The binder covers a face of the target built mostly from β-strands, where hydrophobic side chains lie among charged ones and exposed backbone offers hydrogen bonds. The target is a group-specific protein from the Bacillus cereus group, or possibly one domain of it.

Target sequence: MIFTITKKFILAKVEEKQKCNMYTLLDTENHNKSVIFGLKTDEVFETLKVVEIDMDMRIQNERLTLQNGEKVYKDTATMFVKSIRKVKE

The starting design is a 64-residue minibinder with two helices joined by a loop.

Starting sequence: NSSSSFKSSEEIVREALQIAQNLRNRVDSEIKTLKLAPDDAEKYRQRMDSALEQVQILAKSFSQ

Co-folded model of the target and the binder:
Amino acid sequence: MIFTITKKFILAKVEEKQKCNMYTLLDTENHNKSVIFGLKTDEVFETLKVVEIDMDMRIQNERLTLQNGEKVYKDTATMFVKSIRKVKE
Amino acid sequence: NSSSSFKSSEEIVREALQIAQNLRNRVDSEIKTLKLAPDDAEKYRQRMDSALEQVQILAKSFSQ
Repeated sequence: MIFTITKKFILAKVEEKQKCNMYTLLDTENHNKSVIFGLKTDEVFETLKVVEIDMDMRIQNERLTLQNGEKVYKDTATMFVKSIRKVKE
Repeated sequence: NSSSSFKSSEEIVREALQIAQNLRNRVDSEIKTLKLAPDDAEKYRQRMDSALEQVQILAKSFSQ
């Protein structure tokens, strides 16, 4: 199950990781900070500018290990940046 | 009669918050009841905490 949310944020930082990017986003009103992983992008963004983000909350069935070595499946939630765009004036 | 397939961003976030909260509420009891391995219990707790926190921040931004 995936919930897709489109919202504007202030982009504070983009940190490249091996398989993804780590995005540091500030709320435009009160500057509350969120750190969210997402897809890599080839586009270069200026920091401290407003960007538009498509963000997914994904509910996925994940395999967990019990102390006795057996496996169980549980739903987990993950937030993920699907896309980032520059905002037009 | 209206198309119920369209939801506002605020409705989507509100629904996501409810689901994330419900899942988080089960985490501590499930870790104990299922006797998850310590590394998996920590991972499970961290992921569910992170998701709930992020959705809570989103929800605040709509309720200003």

Its first helix lies over the target's Phe3, Ile5 and Met57, its loop runs beside Leu64 to Gln67, and its second helix crosses Ala77 and Met79 to reach Lys7. Every structure and outcome here comes from computation, with no binding measured. Each candidate is compared with the reference, the best design up to that point.

## Position 16

What happens when a small alanine in the first helix grows into methionine? With A16M, the candidate ranks far higher and becomes the reference.

Ala16 touched only the target's Met57, whereas Met16 reaches Phe3, Met57 and Met79. Its long, flexible side chain probably fills a hydrophobic space that alanine left open. That appears to outweigh two contacts lost nearby, from the binder's Ile12 to Phe3 and from its Ile19 to Ile59.

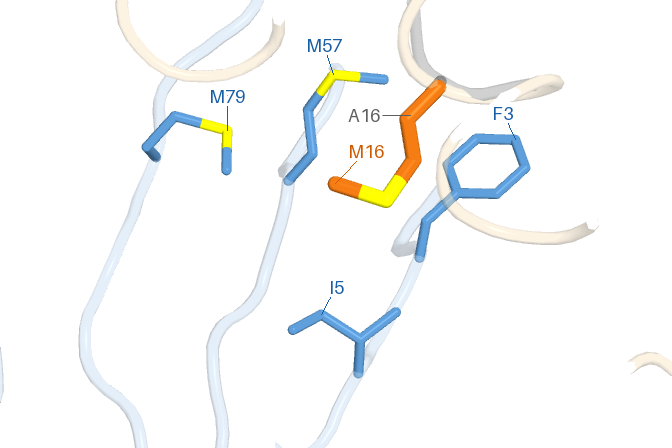
A16M beside the target's Phe3, Ile5, Met57 and Met79, with the old side chain gray, the new one orange and target residues blue. Dashes in these pictures mark polar contacts in a single prediction; the description keeps to bonds found in a majority of the models.

## Positions 54 and 57

How does the second helix take Q54F/I57T? The pair ranks lower than the reference.

Gln54 hydrogen-bonds to the backbone of the target's Val35 and rests against Ile36 and Met79. Phe54 gives up the bond while adding contacts with the target's Phe9, Ser34 and Met55. The binder's Ile57 lay against Asn32, which the shorter threonine only grazes, and its Val55 also loses Met79. The ring's extra reach may not repay these losses, though neither swap can be blamed alone.

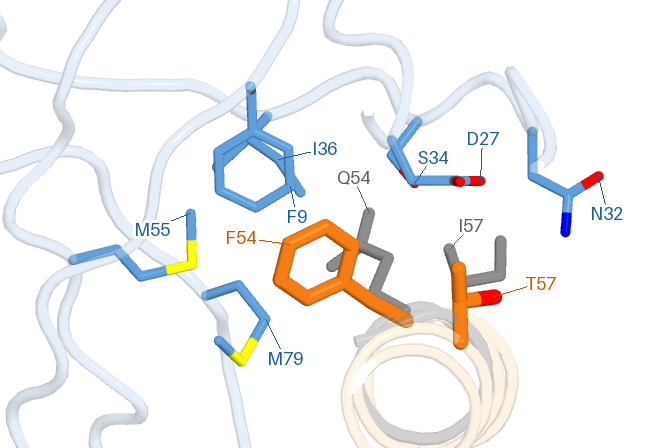
Q54F/I57T with the target's Phe9, Asn32, Ser34, Ile36, Met55 and Met79.

## Positions 19 and 55

Can aspartate and proline stand in for two hydrophobic residues? I19D/V55P ranks far lower, and the binder can no longer be placed reliably on the target.

In the reference, Ile19 covers the target's Phe3 and Met57, and Val55 meets its Met79. Aspartate would bring a charge to a greasy patch, while proline lacks the backbone NH needed in the middle of a helix. Either could account for the drop.

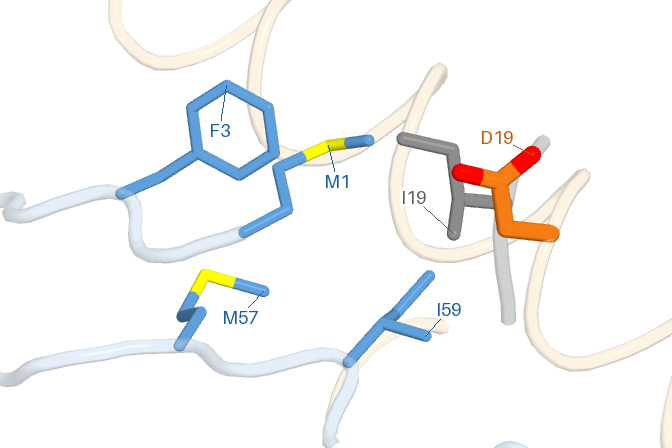
I19D near the target's Met1, Phe3, Met57 and Ile59.

## Position 23

Does methionine make a difference farther along the first helix? L23M ranks about level with the reference, which stays in place.

Leu23 only brushes the target's Ile59, Asp75 and Ala77. Met23 settles against all three and Thr76 too, yet the added contact brings no clear advantage.

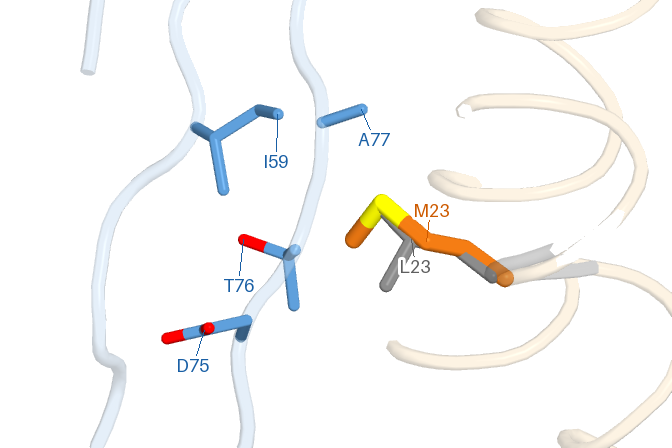
L23M beside the target's Ile59, Asp75, Thr76 and Ala77.

## Positions 61 and 62

What does moving a hydroxyl group near the binder's tail do? After S61A/F62Y, the ranking is essentially unchanged, and the swaps are not kept.

Ala61, like the serine before it, makes only glancing contact with the target's Lys7 and Glu29. Tyr62 leans on Lys7 as phenylalanine did. Both rings can lie along lysine's hydrocarbon stem, which may be why little changes.

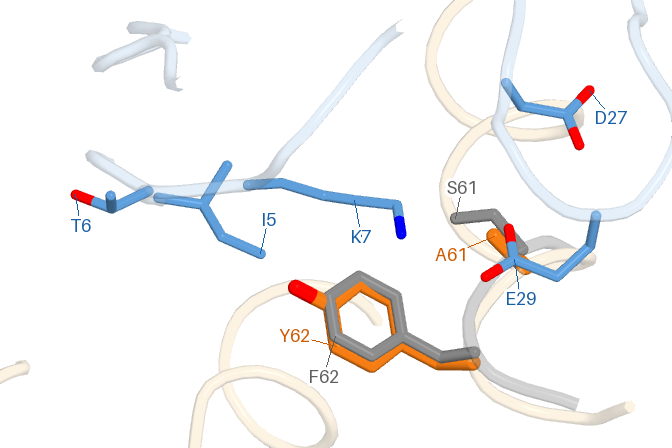
S61A/F62Y near the target's Ile5, Lys7, Asp27 and Glu29.

## Position 12

Is there a place for a negative charge early in the first helix? The I12D candidate ranks lower.

Ile12 sits against the target's Ile5, but Asp12 scarcely reaches Ile5 or Thr4. The likely cost is the loss of hydrophobic cover, with no salt bridge gained in return.

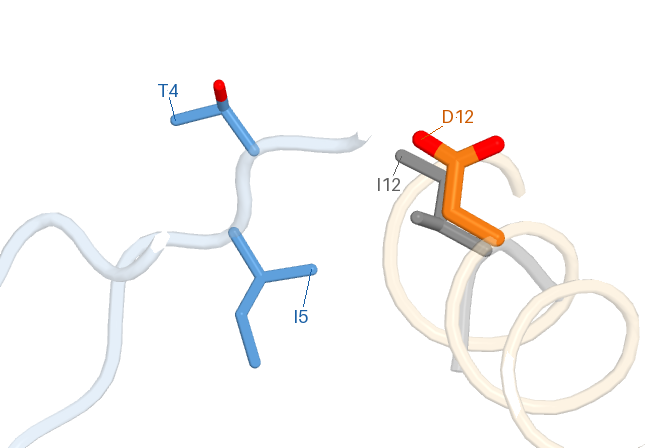
I12D next to the target's Thr4 and Ile5.

## Positions 51 and 54

What if the middle of the second helix becomes bulkier and more hydrophobic? A51F/Q54L ranks far below the reference.

Ala51 touched the target's Ala77, and Phe51 spreads onto Met57, Thr78 and Met79 as well. Leu54 keeps Ile36 and Met79 but cannot hydrogen-bond to the target's Val35. Meanwhile the binder's Ile19 shifts from Phe3 and Met57 to Ile59, and its Val55 loses Met79. The ring may be crowding its neighbors, although its effect cannot be separated from that of the missing bond.

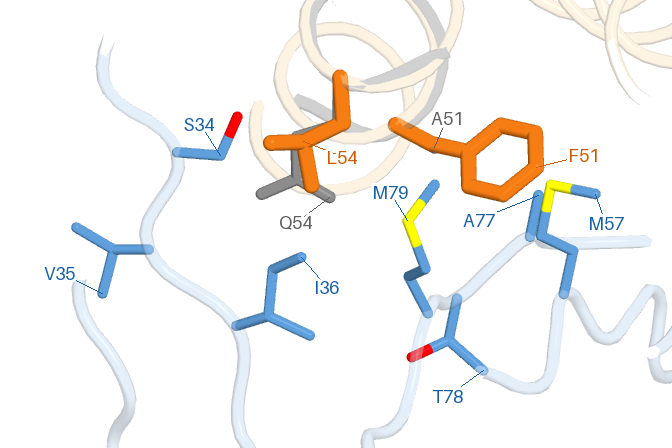
A51F/Q54L among the target's Val35, Ile36, Met57, Ala77, Thr78 and Met79.

## Positions 36 and 58

Suppose one leucine shrinks and another grows: how does L36A/L58F fare? It ranks far lower, with no dependable model of the bound complex.

In the reference, the loop's Leu36 rests on the target's Leu64 and makes a backbone hydrogen bond to Gln67, while Leu58 lies on Ile5 and Lys7. Alanine may leave a gap under the loop, and phenylalanine may fit poorly in leucine's place, but the two effects cannot be told apart.

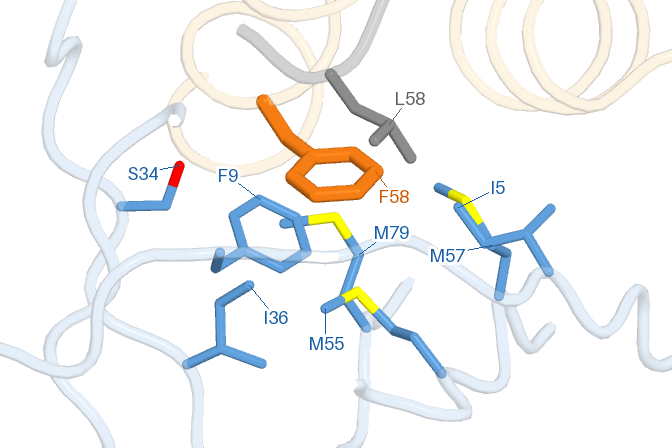
L58F near the target's Ile5, Phe9, Ile36, Met55, Met57 and Met79.

## Positions 16 and 47

What follows from restoring an alanine and neutralizing an arginine? With M16A/R47Q, the design ranks far lower.

Ala16 touches the target's Phe3 and Met57 but falls short of Met79. Gln47 exchanges arginine's salt bridge to the target's Glu62 for hydrogen bonds to Thr76, Thr78 and the backbone of Ala77. Since A16M alone helped so much, undoing it plausibly explains much of the fall, leaving the worth of the salt bridge uncertain.

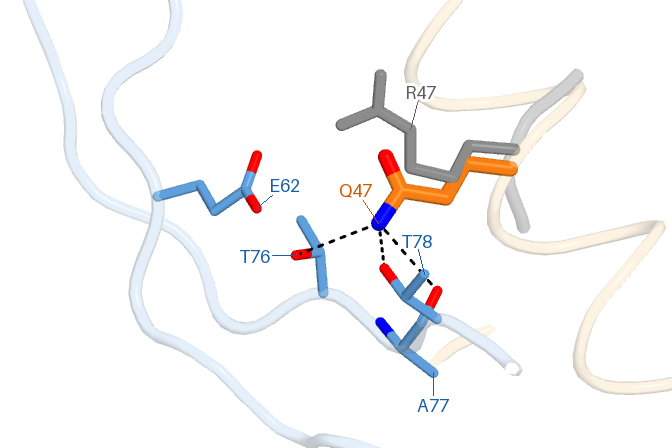
R47Q with the target's Glu62, Thr76, Ala77 and Thr78.

## Position 35

Does reversing a charge in the loop matter? K35E ranks much the same as the reference and does not replace it.

Glu35 keeps lysine's backbone-to-backbone hydrogen bond with the target's Gln67, though it no longer nestles against that residue, and the binder's Leu36 loses its own bond to Gln67. Position 35 seems to work mainly through its backbone, which either side chain leaves available.

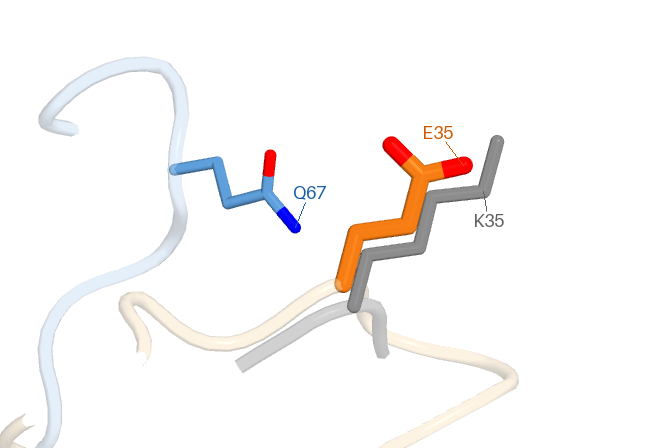
K35E beside the target's Gln67.

## Position 13

What does one extra carbon do in the first helix? The V13L swap ranks lower.

Leu13 meets the target's Ile5 just as valine did, and the binder's Met16 gains a contact with Ile5 too. Leucine is generally comfortable in helices, and these contacts do not explain the decline.

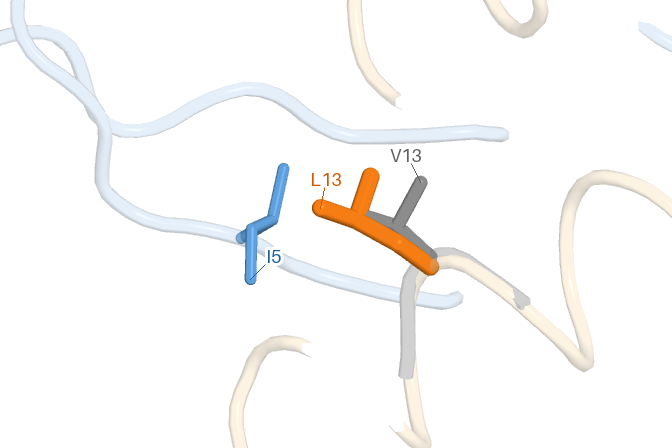
V13L against the target's Ile5.

## Positions 36 and 38

How does the turn between the helices respond to L36F/P38N? This candidate ranks below the reference.

Phe36 keeps the target's Leu64 and adds Leu66, but the backbone bond to Gln67 is gone. Neither proline nor asparagine at position 38 holds a steady target contact. The binder's Asp40 loses its side-chain hydrogen bond and packing with Thr65, and Leu58 leaves Lys7. The larger ring or the loss of proline's rigidity may have shifted the turn.

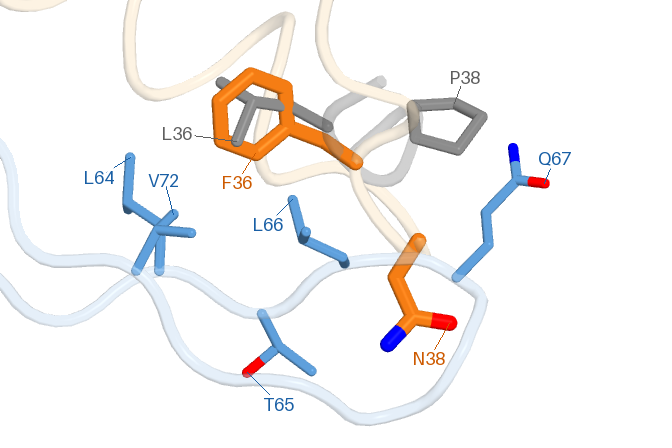
L36F/P38N near the target's Leu64, Thr65, Leu66, Gln67 and Val72.

## Positions 38 and 61

What comes of adding a charge at each end of the second helix? P38K/S61D ranks lower.

Lys38, like proline, has no lasting contact with the target. Asp61 turns serine's light touch on Lys7 into a salt bridge, but it also sits near the target's negative Asp27, and the binder's Phe62 loses Lys7. Repulsion and lost packing may cancel the bridge's benefit. Removing Pro38, as in the previous candidate, could also contribute.

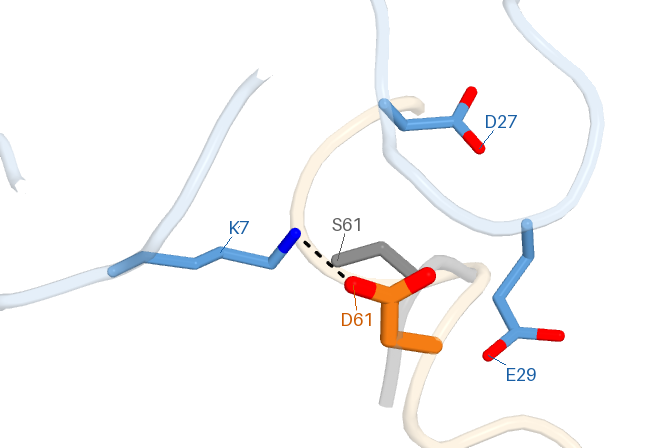
S61D among the target's Lys7, Asp27 and Glu29.

## Position 35 again

Would a neutral amide behave differently from lysine in the loop? K35N ranks on a par with the reference, so lysine remains.

Asn35 retains both the backbone hydrogen bond and the close contact with the target's Gln67, while Leu36 again loses its bond there. Positive, negative and neutral side chains now fare alike, supporting the idea that this position contributes through its backbone.

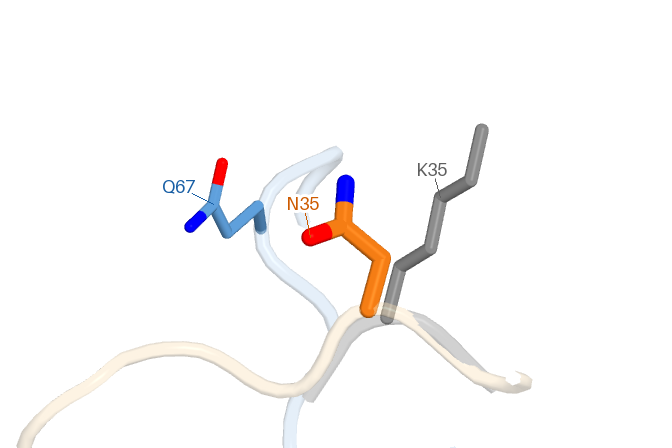
K35N beside the target's Gln67.

## Positions 58 and 62

How does a tryptophan paired with an aspartate fare late in the second helix? L58W/F62D ranks far lower.

Leu58 lay on the target's Ile5 and Lys7. Trp58 keeps Ile5 and reaches Phe9, Met55 and Met79, but leaves Lys7. Asp62 replaces phenylalanine's packing on Lys7 with a salt bridge. The lysine thus loses two hydrophobic partners, and an exposed charge pair may be poor compensation. Tryptophan may also be too bulky, though neither swap is tested alone.

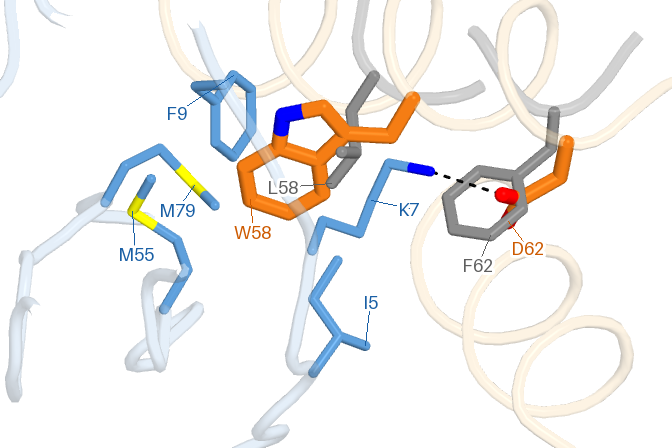
L58W/F62D with the target's Ile5, Lys7, Phe9, Met55 and Met79.

## Positions 34 and 51

What do two hydroxyl-bearing side chains, one in each helix, bring? L34Y/A51T ranks higher, and both swaps carry forward into the new reference.

Leu34 touched the target's Val72. Tyr34 keeps that contact, lies against Lys74 and hydrogen-bonds to it. Thr51 preserves alanine's contact with Ala77, adds Met79 and hydrogen-bonds to the Ala77 backbone. The binder's Leu36 loses its bond to Gln67. Each new residue combines packing with a polar bond, a plausible source of the gain, but the credit belongs to the pair.

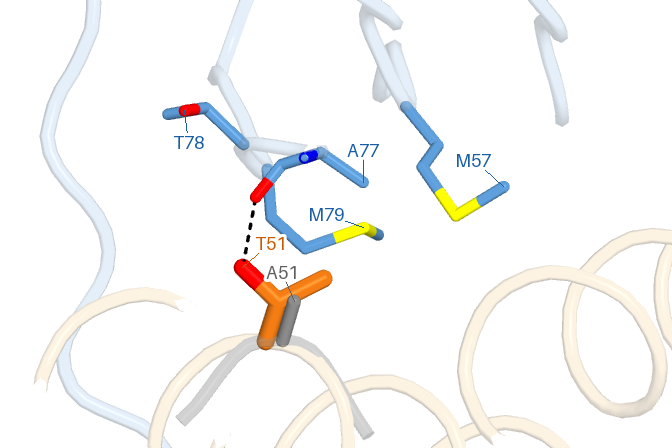
A51T near the target's Met57, Ala77, Thr78 and Met79.

## Position 19

What is the effect of trimming one carbon from an isoleucine? I19V ranks about even with the new reference and is not adopted.

In this reference Ile19 touches the target's Phe3, Met57 and Ile59. Val19 keeps the first two, suggesting that a branched hydrophobic side chain is enough and that the reach to Ile59 matters little.

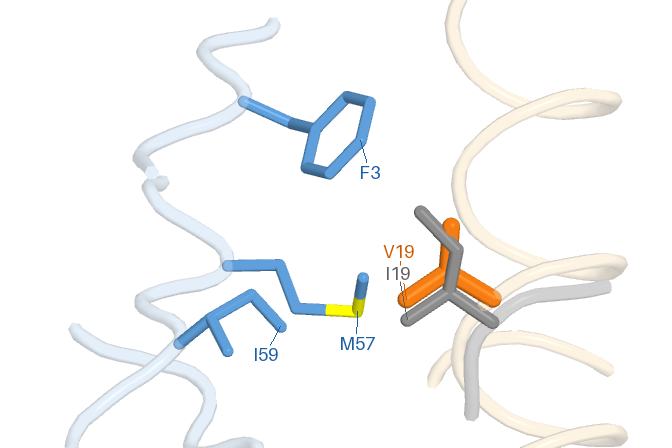
I19V beside the target's Phe3, Met57 and Ile59.

## Positions 54 and 57 again

How does phenylalanine at 54 fare with asparagine at 57? Q54F/I57N ranks roughly level, leaving the reference unchanged.

Phe54 again gives up the bond to the target's Val35, keeping Ile36 and Met79 and adding Ser34 and Met55. Asn57 only skims the target's Asn32, Lys33 and Ser34, where isoleucine pressed on Asn32. The binder's Thr51 gains the target's Met57. Glutamine's bond therefore seems dispensable in this setting. Both the partner swap and the reference differ from those of Q54F/I57T, so either could explain the milder result.

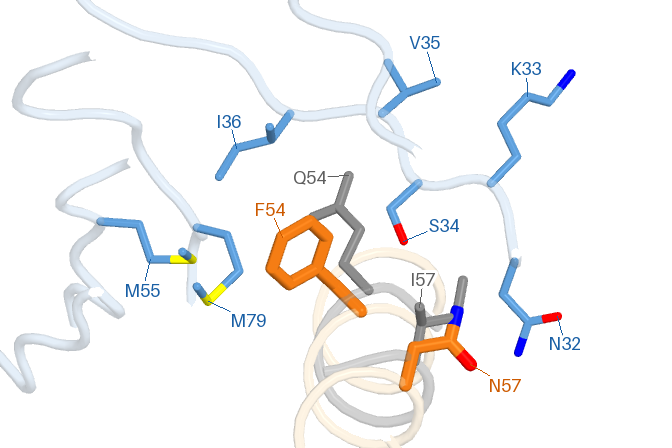
Q54F/I57N among the target's Asn32, Ser34, Val35, Ile36, Met55 and Met79.

## The design and its target

The best design overall carries A16M/L34Y/A51T. It ranks far higher than the start, and its interface is predicted with confidence.

Final sequence: NSSSSFKSSEEIVREMLQIAQNLRNRVDSEIKTYKLAPDDAEKYRQRMDSTLEQVQILAKSFSQ

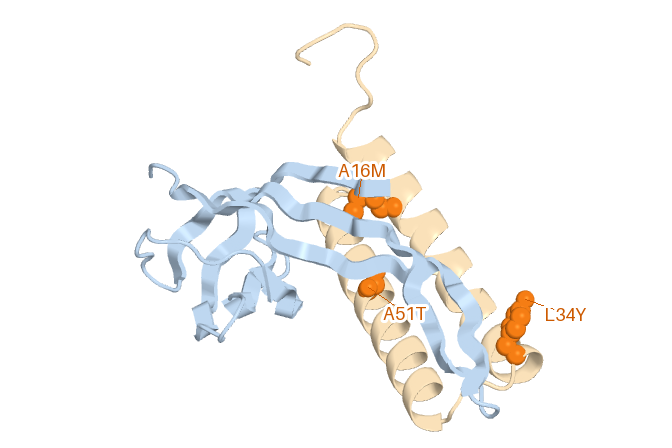
The final complex, with the target pale blue, the binder pale orange and the side chains that differ from the start shown as orange spheres.

The predictions favor hydrophobic cover over the target's Phe3, Ile5, Met57 and Met79. Methionine at binder position 16 has the clearest support, accompanied by isoleucine at 12, valine at 13 and isoleucine or valine at 19. They also favor Tyr34 and Thr51 together, which add hydrogen bonds to the target's Lys74 and Ala77 backbone while still packing.

Elsewhere, the favored design keeps the binder's Leu36 on Leu64, Asp40 bonded to Thr65, Arg47 paired with Glu62, Gln54 bonded to Val35 and its own Val55 on Met79, though none is tested alone. Leucine at 58 and an aromatic ring at 62 suit the target's Lys7, and position 35 accepts varied side chains while its backbone pairs with Gln67.

The predictions argue against aspartate at 12 and leucine at 13. With less certainty, because these swaps come in pairs, they disfavor aspartate at 19, 61 or 62, large rings at 36, 51 or 58, alanine at 36, proline at 55 and the removal of Pro38. On this surface, extra contacts appear to help most when they fit without displacing the packing already there.